A helical minibinder against the response regulator paired with TorS

The target is the DNA-binding response regulator of a two-component system with TorS, from Alphaproteobacteria. The site spans helices and loops where nonpolar side chains lie among acidic and basic ones, so a binder must cover a chemically mixed surface while compensating for the water it strips from polar groups. Every statement about binding here rests on computed structures and interface scores, not on experiment.

Target sequence: MTADTILVVEDAPESLEMVAGYLEQQGYSCLRAANGAQLRAALQKSQPALIILDINLPDADGIALAHELDLGKRGGLIFLTSRDADEDEINGLEAGGDDYIIKPVNLRTLLARVRNVLRRSGESILTFDGWTLDVIRRELFRPNGQMLELTSGEFNILAALAAQRPQPLSRDFLLDVISNRDPRQVSDHTVDTLVARLRRKMRDGDTEAPIVTVRGLGYALAG

The starting design is an 84-residue minibinder that meets the site with two helices: MTVDEMFEDAAVRMVESLRDIYEEAVFVLRAMIRNSENPPTPEDLVNMALYYLKMMVLQLLAYRKEFEDLERKKEREDRRRGLR

Here is the predicted structure of the unmutated complex.
Amino acid sequence: MTADTILVVEDAPESLEMVAGYLEQQGYSCLRAANGAQLRAALQKSQPALIILDINLPDADGIALAHELDLGKRGGLIFLTSRDADEDEINGLEAGGDDYIIKPVNLRTLLARVRNVLRRSGESILTFDGWTLDVIRRELFRPNGQMLELTSGEFNILAALAAQRPQPLSRDFLLDVISNRDPRQVSDHTVDTLVARLRRKMRDGDTEAPIVTVRGLGYALAG
Amino acid sequence: MTVDEMFEDAAVRMVESLRDIYEEAVFVLRAMIRNSENPPTPEDLVNMALYYLKMMVLQLLAYRKEFEDLERKKEREDRRRGLR
């Protein structure tokens, strides 16, 4: 879906534009609502694939509004919440929607969560050779259930390989996946270096990491 | 987590957020330059960079609010300790 419509509901103009503007730059079509009344009006005119909803609106509690309008059954639903939300509020968010994001909004997290919800679930958890990769939470689990800590670059490479498994991805492709680094320091963060770090972290005694080098083509996750 | 640890955590998250936006800007600008079908003008490249600068400013404003909230929390905590 190259033109999925996302409705962003946020009363702070700068935050609304940050979220909606960023998603539009990523290729999504966005509708904007600054309050509950505008949300209701937008839903009469459209059926957005995803609603991003701040729970603190000037005219409504966003959680209550989501239940009233049955937003979780209209499509995807992600809540925006404050860092100091209490346990009851978090439980309500988890019951009412697909995910939530704690403000201040991290744009990389936002995009990952949006992509996952719009992918319609089946690709949020990737498994390979007994490993479990949670793309939404950016968590990797060994076959024995132990969580393994990855840097952002390591995660991005592994996620790309897992998504295209077992197809090899070229070094140029993987470099583009991680090319958020300063070009002046290219040698410090090459794809080969990050793959070597991944292999070391994923190794378990005599069992090697499932990342294979495919001569002339790049790297792949073996099956 | 203590209030001082919360200040440190927020500061690290703020810098990491700016780094992430910068890294994405580099990725996007490189992709624009490599687009042989619709190559960018210099103005297109500058406008895209200005867009990412705007995103950085918006993130900083959000973290300024978080630091202000943490400062008020620290002042309340110090008053309870200092008056007793």
């Amino acid at each position: 879906m190259t033109a999925d419509t996302i409705l962003v509901v946020e009363d702070a103009p700068e935050s609304l534009e940050m979220v909606a503007g960023y998603l539009e730059q990523q290729g999504y079509s966005c509708l904007r609502a600054a309050n509950g009344a505008q949300l209701r009006a937008a839903l009469q005119k459209s059926q957005p694939a995803l609603i991003i909803l701040d729970i603190n609106l000037p005219d409504a509690d966003g959680i209550a509004l989501a239940h009233e309008l049955d937003l979780g059954k209209r499509g995807g639903l992600i809540f925006l919440t404050s860092r100091d939300a209490d346990e009851d509020e978090i439980n309500g968010l988890e019951a009412g929607g697909d995910d939530y994001i704690i403000k201040p909004v991290n744009l990389r997290t936002l995009l990952a969560r949006v992509r996952n919800v719009l992918r319609r679930s089946g690709e949020s958890i990737l498994t390979f050779d007994g490993w479990t990769l949670d793309v939404i939470r950016r968590e990797l689990f060994r076959p024995n259930g132990q969580m393994l800590e990855l840097t952002s670059g390591e995660f991005n490479i592994l996620a790309a390989l897992a998504a295209q498994r077992p197809q090899p991805l070229s070094r140029d492709f993987l470099l583009d996946v991680i090319s958020n680094r300063d070009p002046r320091q290219v040698s410090d963060h090459t794809v080969d270096t990050l793959v070597a770090r991944l292999r070391r972290k994923m190794r378990d005694g005599d069992t090697e990491a499932p990342i294979v080098t495919v001569r002339g083509l790049g790297y792949a996750l073996a099956g | 987590m203590t209030v001082d640890e919360m200040f440190e955590d927020a500061a690290v998250r703020m810098v990491e957020s700016l780094r992430d936006i910068y890294e994405e800007a580099v990725f996007v600008l490189r992709a624009m330059i490599r687009n042989s079908e619709n190559p960018p003008t210099p103005e297109d490249l500058v406008n895209m960079a200005l867009y990412y600068l705007k995103m950085m400013v918006l993130q900083l404003l959000a973290y300024r609010k978080e630091f202000e909230d943490l400062e008020r929390k620290k002042e309340r905590e110090d008053r309870r300790r200092g008056l007793r």

Each trial alters the running best, initially the starting design, and is compared with it. Substitutions always refer to the binder.

1. Lys65Arg improves predicted binding. The lysine, on helix 2, has no steady partner, whereas the arginine forms a salt bridge with target Glu14, and the binder shifts on the site. The longer reach and broader charged group of arginine probably make this carboxylate easier to engage. The substitution is carried forward.

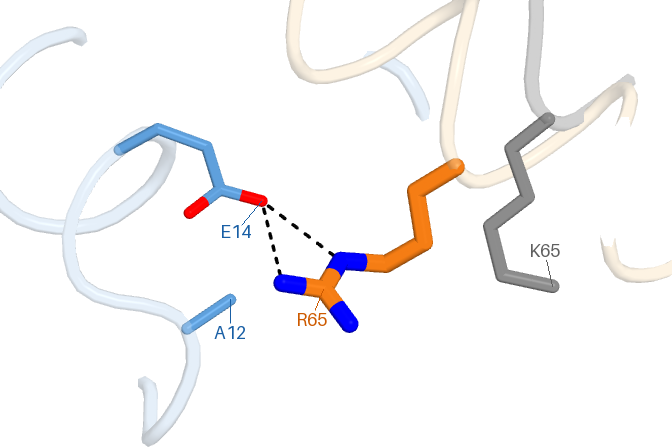
Lys65Arg beside target Ala12 and Glu14, with the old side chain in gray, the new one in orange and target residues in blue. Dashes in these pictures mark polar contacts in a single prediction; the text goes by what most predictions agree on, which may be fewer bonds.

2. Asp69Arg has a large positive predicted effect. On helix 2, an aspartate with no lasting contact becomes an arginine that pairs with Asp84 in a target loop, and binder Met1 comes to rest against target Arg83. Reversing the charge plausibly turns a mismatch with the target's aspartate into an attraction. This variant becomes the running best.

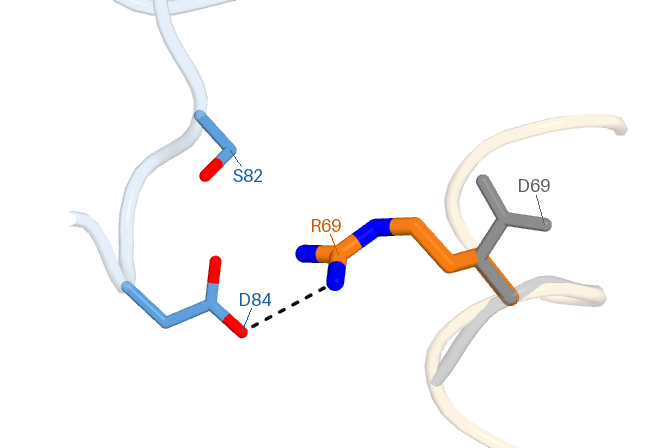
Asp69Arg with target Ser82 and Asp84.

3. With Glu24Phe, the modelled interface deteriorates sharply. The helix 1 glutamate hydrogen-bonds to target Tyr22 and Gln26 and lies against the tyrosine. Phenylalanine instead meets target Leu107 and Arg108. Its ring cannot replace the hydrogen bonds, and the new packing is apparently poor compensation. The binder keeps Glu24.

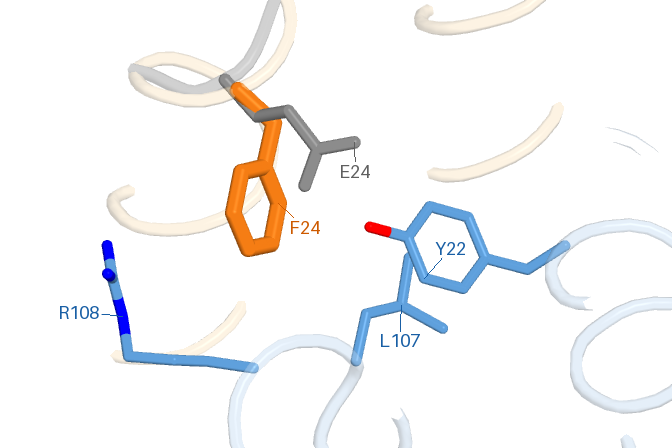
Glu24Phe with target Tyr22, Leu107 and Arg108.

4. Glu37Lys + Leu58Asn + Lys73Ala is far inferior by the score and is set aside. The variant cannot be placed reliably on the target. In the running best, loop residue Glu37 has no steady contact, while on helix 2 Leu58 covers target Glu14, Glu17 and Met18, and binder Lys73 pairs with target Asp84. Losing both nonpolar packing and a salt bridge could explain the result, but the individual effects cannot be separated.

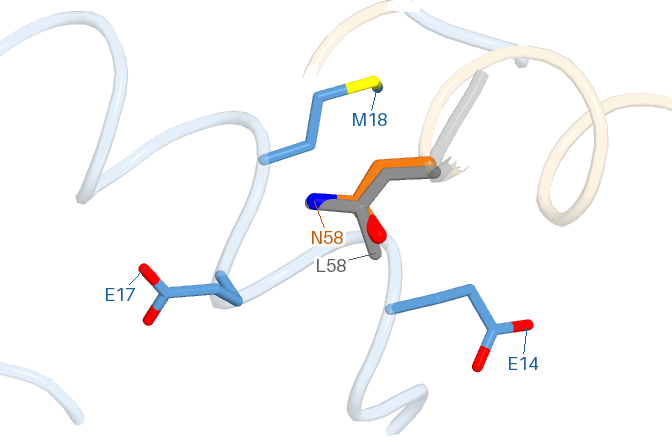
Leu58Asn overlaid on the earlier pose, with target Glu14, Glu17 and Met18.

5. Arg13Phe + Met32Tyr + Lys54Arg greatly reduces predicted binding. On helix 1, Arg13 only grazes target Ile102, Lys103 and Pro104, whereas phenylalanine lies against target Arg83; position 32 stays unengaged. On helix 2, Arg54 preserves the lysine's salt bridge to target Glu17 and adds packing there. The binder shifts, its Met6 replacing its Met1 against target Arg83 and its Lys73 settling against target Asp84. These contacts identify no single cause, and none of the substitutions is kept.

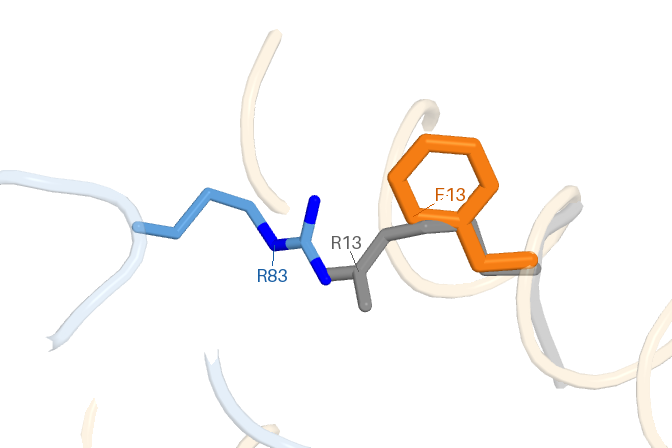
Arg13Phe with target Arg83.

6. For Ala31Asp, the predicted effect is strongly negative. This helix 1 alanine has no steady target contact, and the variant yields no trustworthy binding geometry, so contacts do not explain the loss. Aspartate is a poorer helix former and is costly to bury, so it may disturb the binder's own fold. Alanine stays.

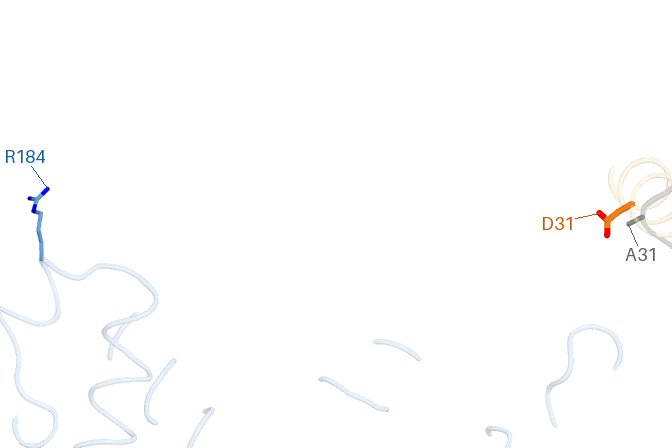
Ala31Asp with target Arg184.

7. Arg69Tyr reduces predicted binding. Tyrosine still reaches target Asp84, packing against it and forming a hydrogen bond, but the salt bridge is gone. Together with trial 2, this suggests that a positive charge suits the position better than either a neutral donor or an acid. The binder retains Arg69.

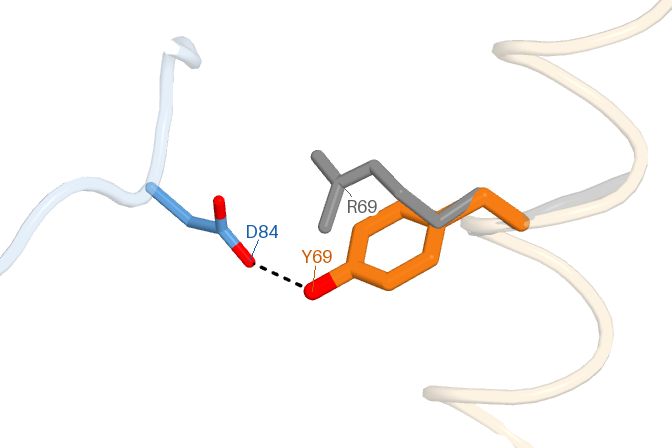
Arg69Tyr with target Asp84.

8. The modelled interface improves with Ser17His. The small helix 1 serine scarcely reaches target Asn106, while histidine packs against it. The ring probably fills space beside this target loop well enough to outweigh the contacts lost between binder Met1 and target Arg83 and between binder Ala62 and target Pro104. His17 joins the running best.

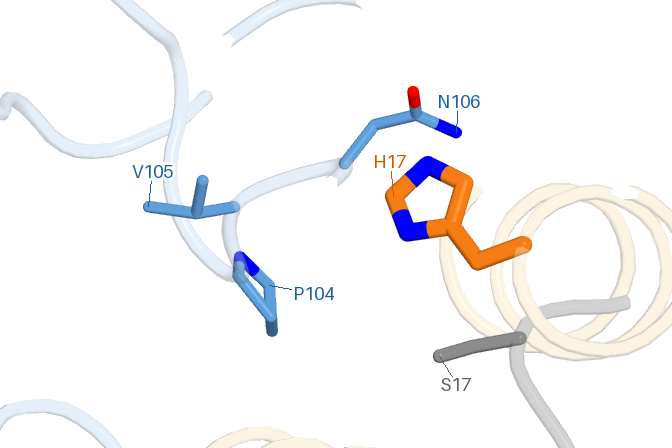
Ser17His with target Pro104, Val105 and Asn106.

9. Glu24Asp + Met55Trp + Leu58Ile has a large negative predicted effect and is discarded. No dependable complex emerges. Beforehand, binder Glu24 hydrogen-bonds to target Tyr22, binder Met55 touches target Leu107, and binder Leu58 lies across target Glu14, Glu17 and Met18. Each substitution broadly preserves chemical class but changes reach, bulk or branching. Shape therefore seems to matter, although the trial cannot say at which position.

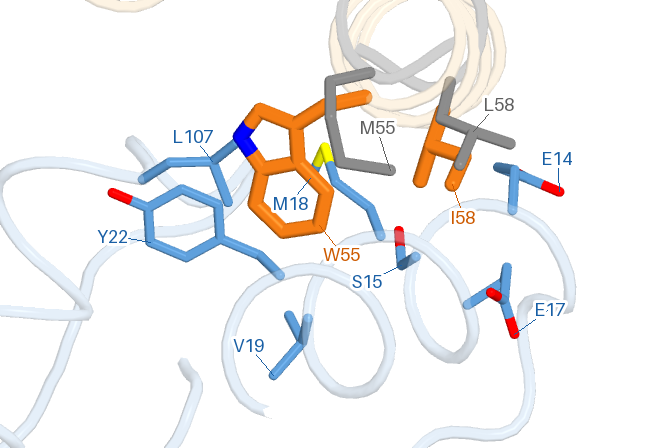
Met55Trp + Leu58Ile overlaid on the earlier pose, with target residues including Glu14, Glu17, Met18, Tyr22 and Leu107.

10. Ile33Leu + Glu37Asp + Tyr51Phe is superior by the score, and all three substitutions are carried forward. Binder positions 33, on helix 1, and 37, in the loop, lack steady contacts before and after. On helix 2, Tyr51 meets only target Gln25, whereas phenylalanine also covers target Gly21 and Tyr22. Binder Met48, Lys54 and Met55 gain packing against target Gln25, Glu17 and Met18, respectively. Without its hydroxyl, the ring may sit closer to the surface left open by the glycine, but no variant isolates this substitution.

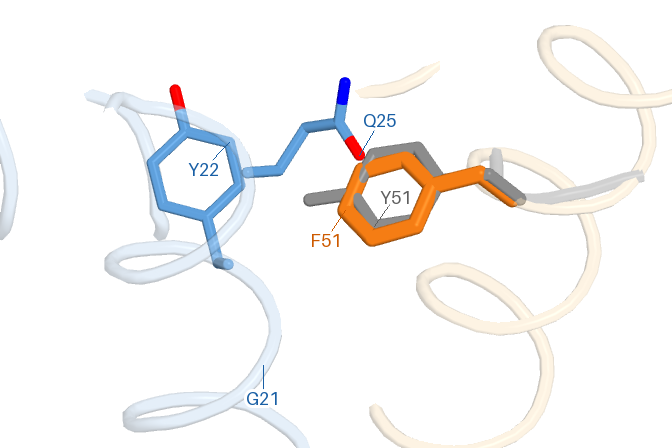
Tyr51Phe with target Gly21, Tyr22 and Gln25.

11. Asp37Tyr leaves predicted binding essentially unchanged. Neither the small acid nor the large aromatic side chain holds a target contact from this loop position, which probably explains the tolerance. The running best keeps Asp37.

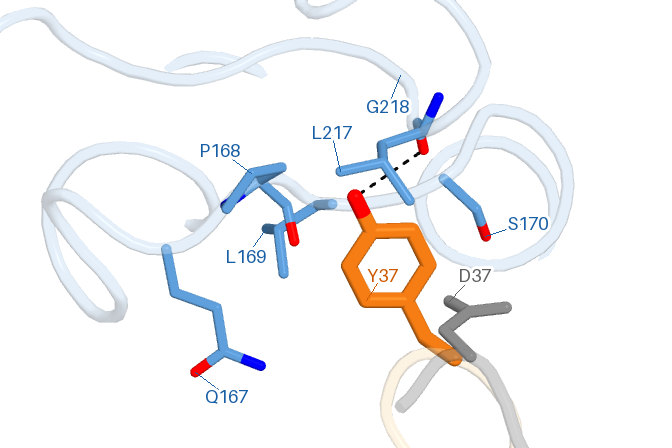
Asp37Tyr with target residues including Gln167, Pro168 and Leu217.

12. Asn35Asp is about level with the running best by the score and is not adopted. This loop residue has no steady partner as either amide or acid, so the added charge appears to matter little.

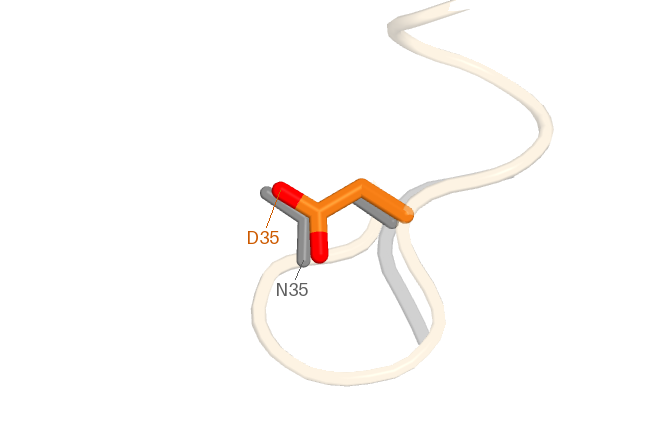
Asn35Asp, with no target residue close enough to be drawn.

13. Met55Gly causes the modelled interface to deteriorate severely. From helix 2, methionine spans target Met18, Tyr22 and Leu107, while glycine merely brushes the first of these. Binder Lys54 also loses its packing against target Glu17, although binder His17 gains a hydrogen bond to target Asn106. Removing the side chain probably leaves a hydrophobic patch uncovered, and glycine may also loosen the helix. Methionine is retained.

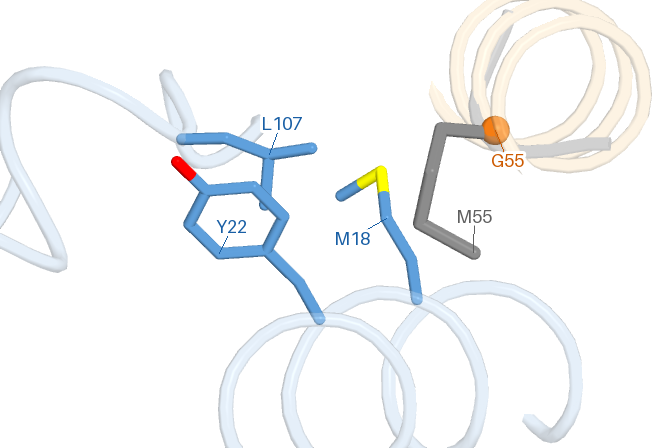
Met55Gly with target Met18, Tyr22 and Leu107.

14. Leu58Lys is inferior by the score. Lysine maintains the leucine's packing against target Glu17 and Met18 but loses target Glu14, and it forms a salt bridge with neither acid. Meanwhile, binder Lys54 loses both its packing and its salt bridge with target Glu17. Despite the nearby carboxylates, the position seems to call for a well-fitted nonpolar group, and a second lysine may displace its neighbor. Leucine stays.

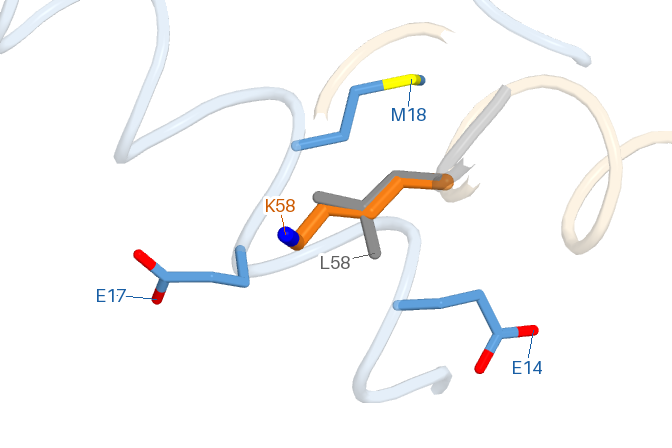
Leu58Lys with target Glu14, Glu17 and Met18.

15. The predicted effect of Gln59Val is negative. Both side chains contact target Met18 from helix 2, but only glutamine can hydrogen-bond to the backbone of target Val105. Binder Asp20 also loses its hydrogen bond to target Asn106. New packing of binder Met1 against target Arg83 and a hydrogen bond from binder His17 to the backbone of target Leu107 apparently do not make up the difference. The binder keeps Gln59.

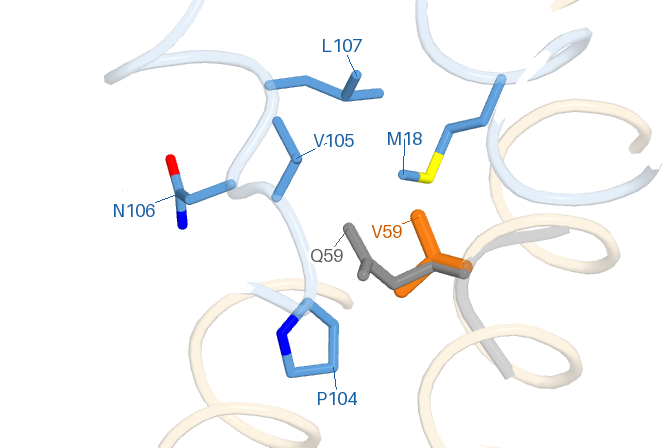
Gln59Val with target Met18 and the target stretch from Pro104 to Leu107.

16. With Phe27Tyr, predicted binding is effectively unchanged. The helix 1 phenylalanine has no stable contact, while tyrosine reaches target Pro168 and Leu217, outside the main site. This peripheral packing seems to add little, and the substitution is not kept.

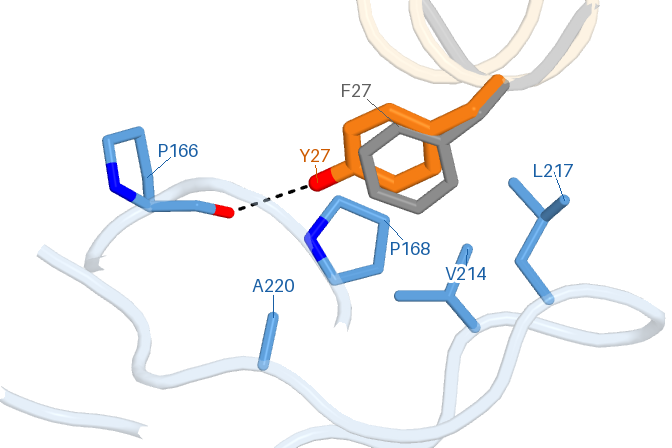
Phe27Tyr with target residues including Pro168, Val214 and Leu217.

17. Arg34Lys has a roughly neutral predicted effect. The exchange conserves the charge at a helix 1 position where neither residue steadily engages the target. Arginine remains.

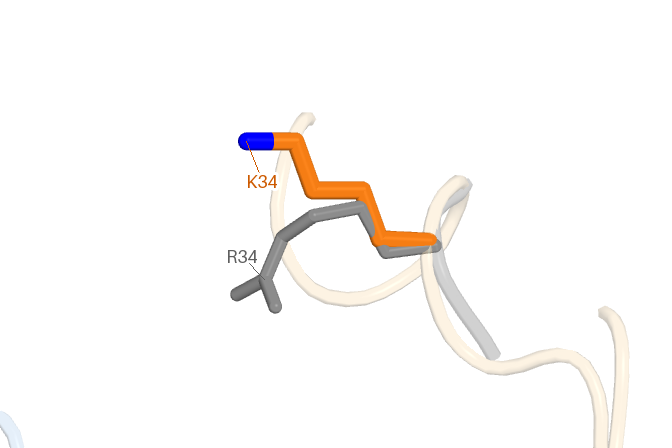
Arg34Lys, with no target residue near enough to show.

18. Asn35Thr leaves the modelled interface about as favorable as before and is not adopted. Like asparagine and aspartate, threonine finds no lasting partner here, consistent with a loop position that contributes little to recognition.

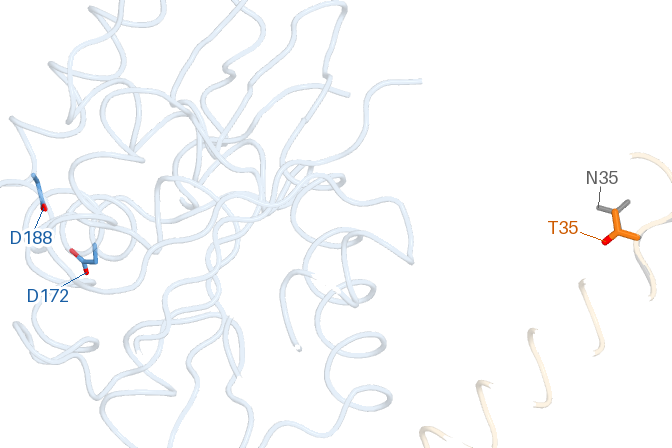
Asn35Thr with target Asp172 and Asp188.

The best design overall is that of trial 10, which is far superior to the start by the score and has a confidently predicted interface. It carries Ser17His + Ile33Leu + Glu37Asp + Tyr51Phe + Lys65Arg + Asp69Arg.

Final sequence: MTVDEMFEDAAVRMVEHLRDIYEEAVFVLRAMLRNSDNPPTPEDLVNMALFYLKMMVLQLLAYRREFERLERKKEREDRRRGLR

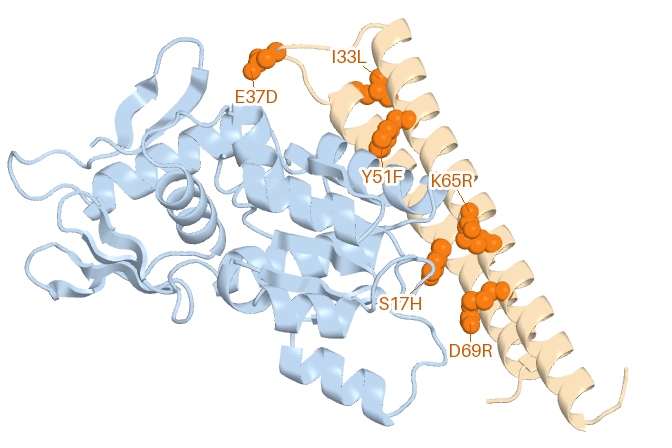
The whole final complex, with the target in pale blue, the binder in pale orange and side chains that differ from the start as orange spheres.

Against this target, the predictions favor a nonpolar strip on helix 2, where binder Phe51, Met55 and Leu58 cover the target helix from Glu14 to Gln25 and reach target Leu107. An aromatic ring, a long flexible hydrophobe and a leucine-shaped side chain appear to suit these respective positions. Positive charges are favored where they can pair with acids: binder Arg65 with target Glu14, binder Lys54 with target Glu17, and binder Arg69 and Lys73 with target Asp84. The arginines are supported by single substitutions, the lysines mainly by their modelled contacts.

The predictions also favor polar side chains with enough reach: binder Glu24 to hydrogen-bond to target Tyr22, binder Gln59 to the backbone of target Val105, and binder His17 to lie against target Asn106. Binder Asp20, never varied, links target Asn106 and Arg108.

They disfavor removing the side chain at binder position 55, placing lysine at 58, giving up the positive charge at 69, or trading the hydrogen-bonding groups at 24 and 59 for nonpolar ones. Binder positions 27, 34, 35 and 37 tolerate the substitutions tried alone there, but a lack of contacts does not guarantee such freedom, since the predictions strongly prefer alanine to aspartate at 31.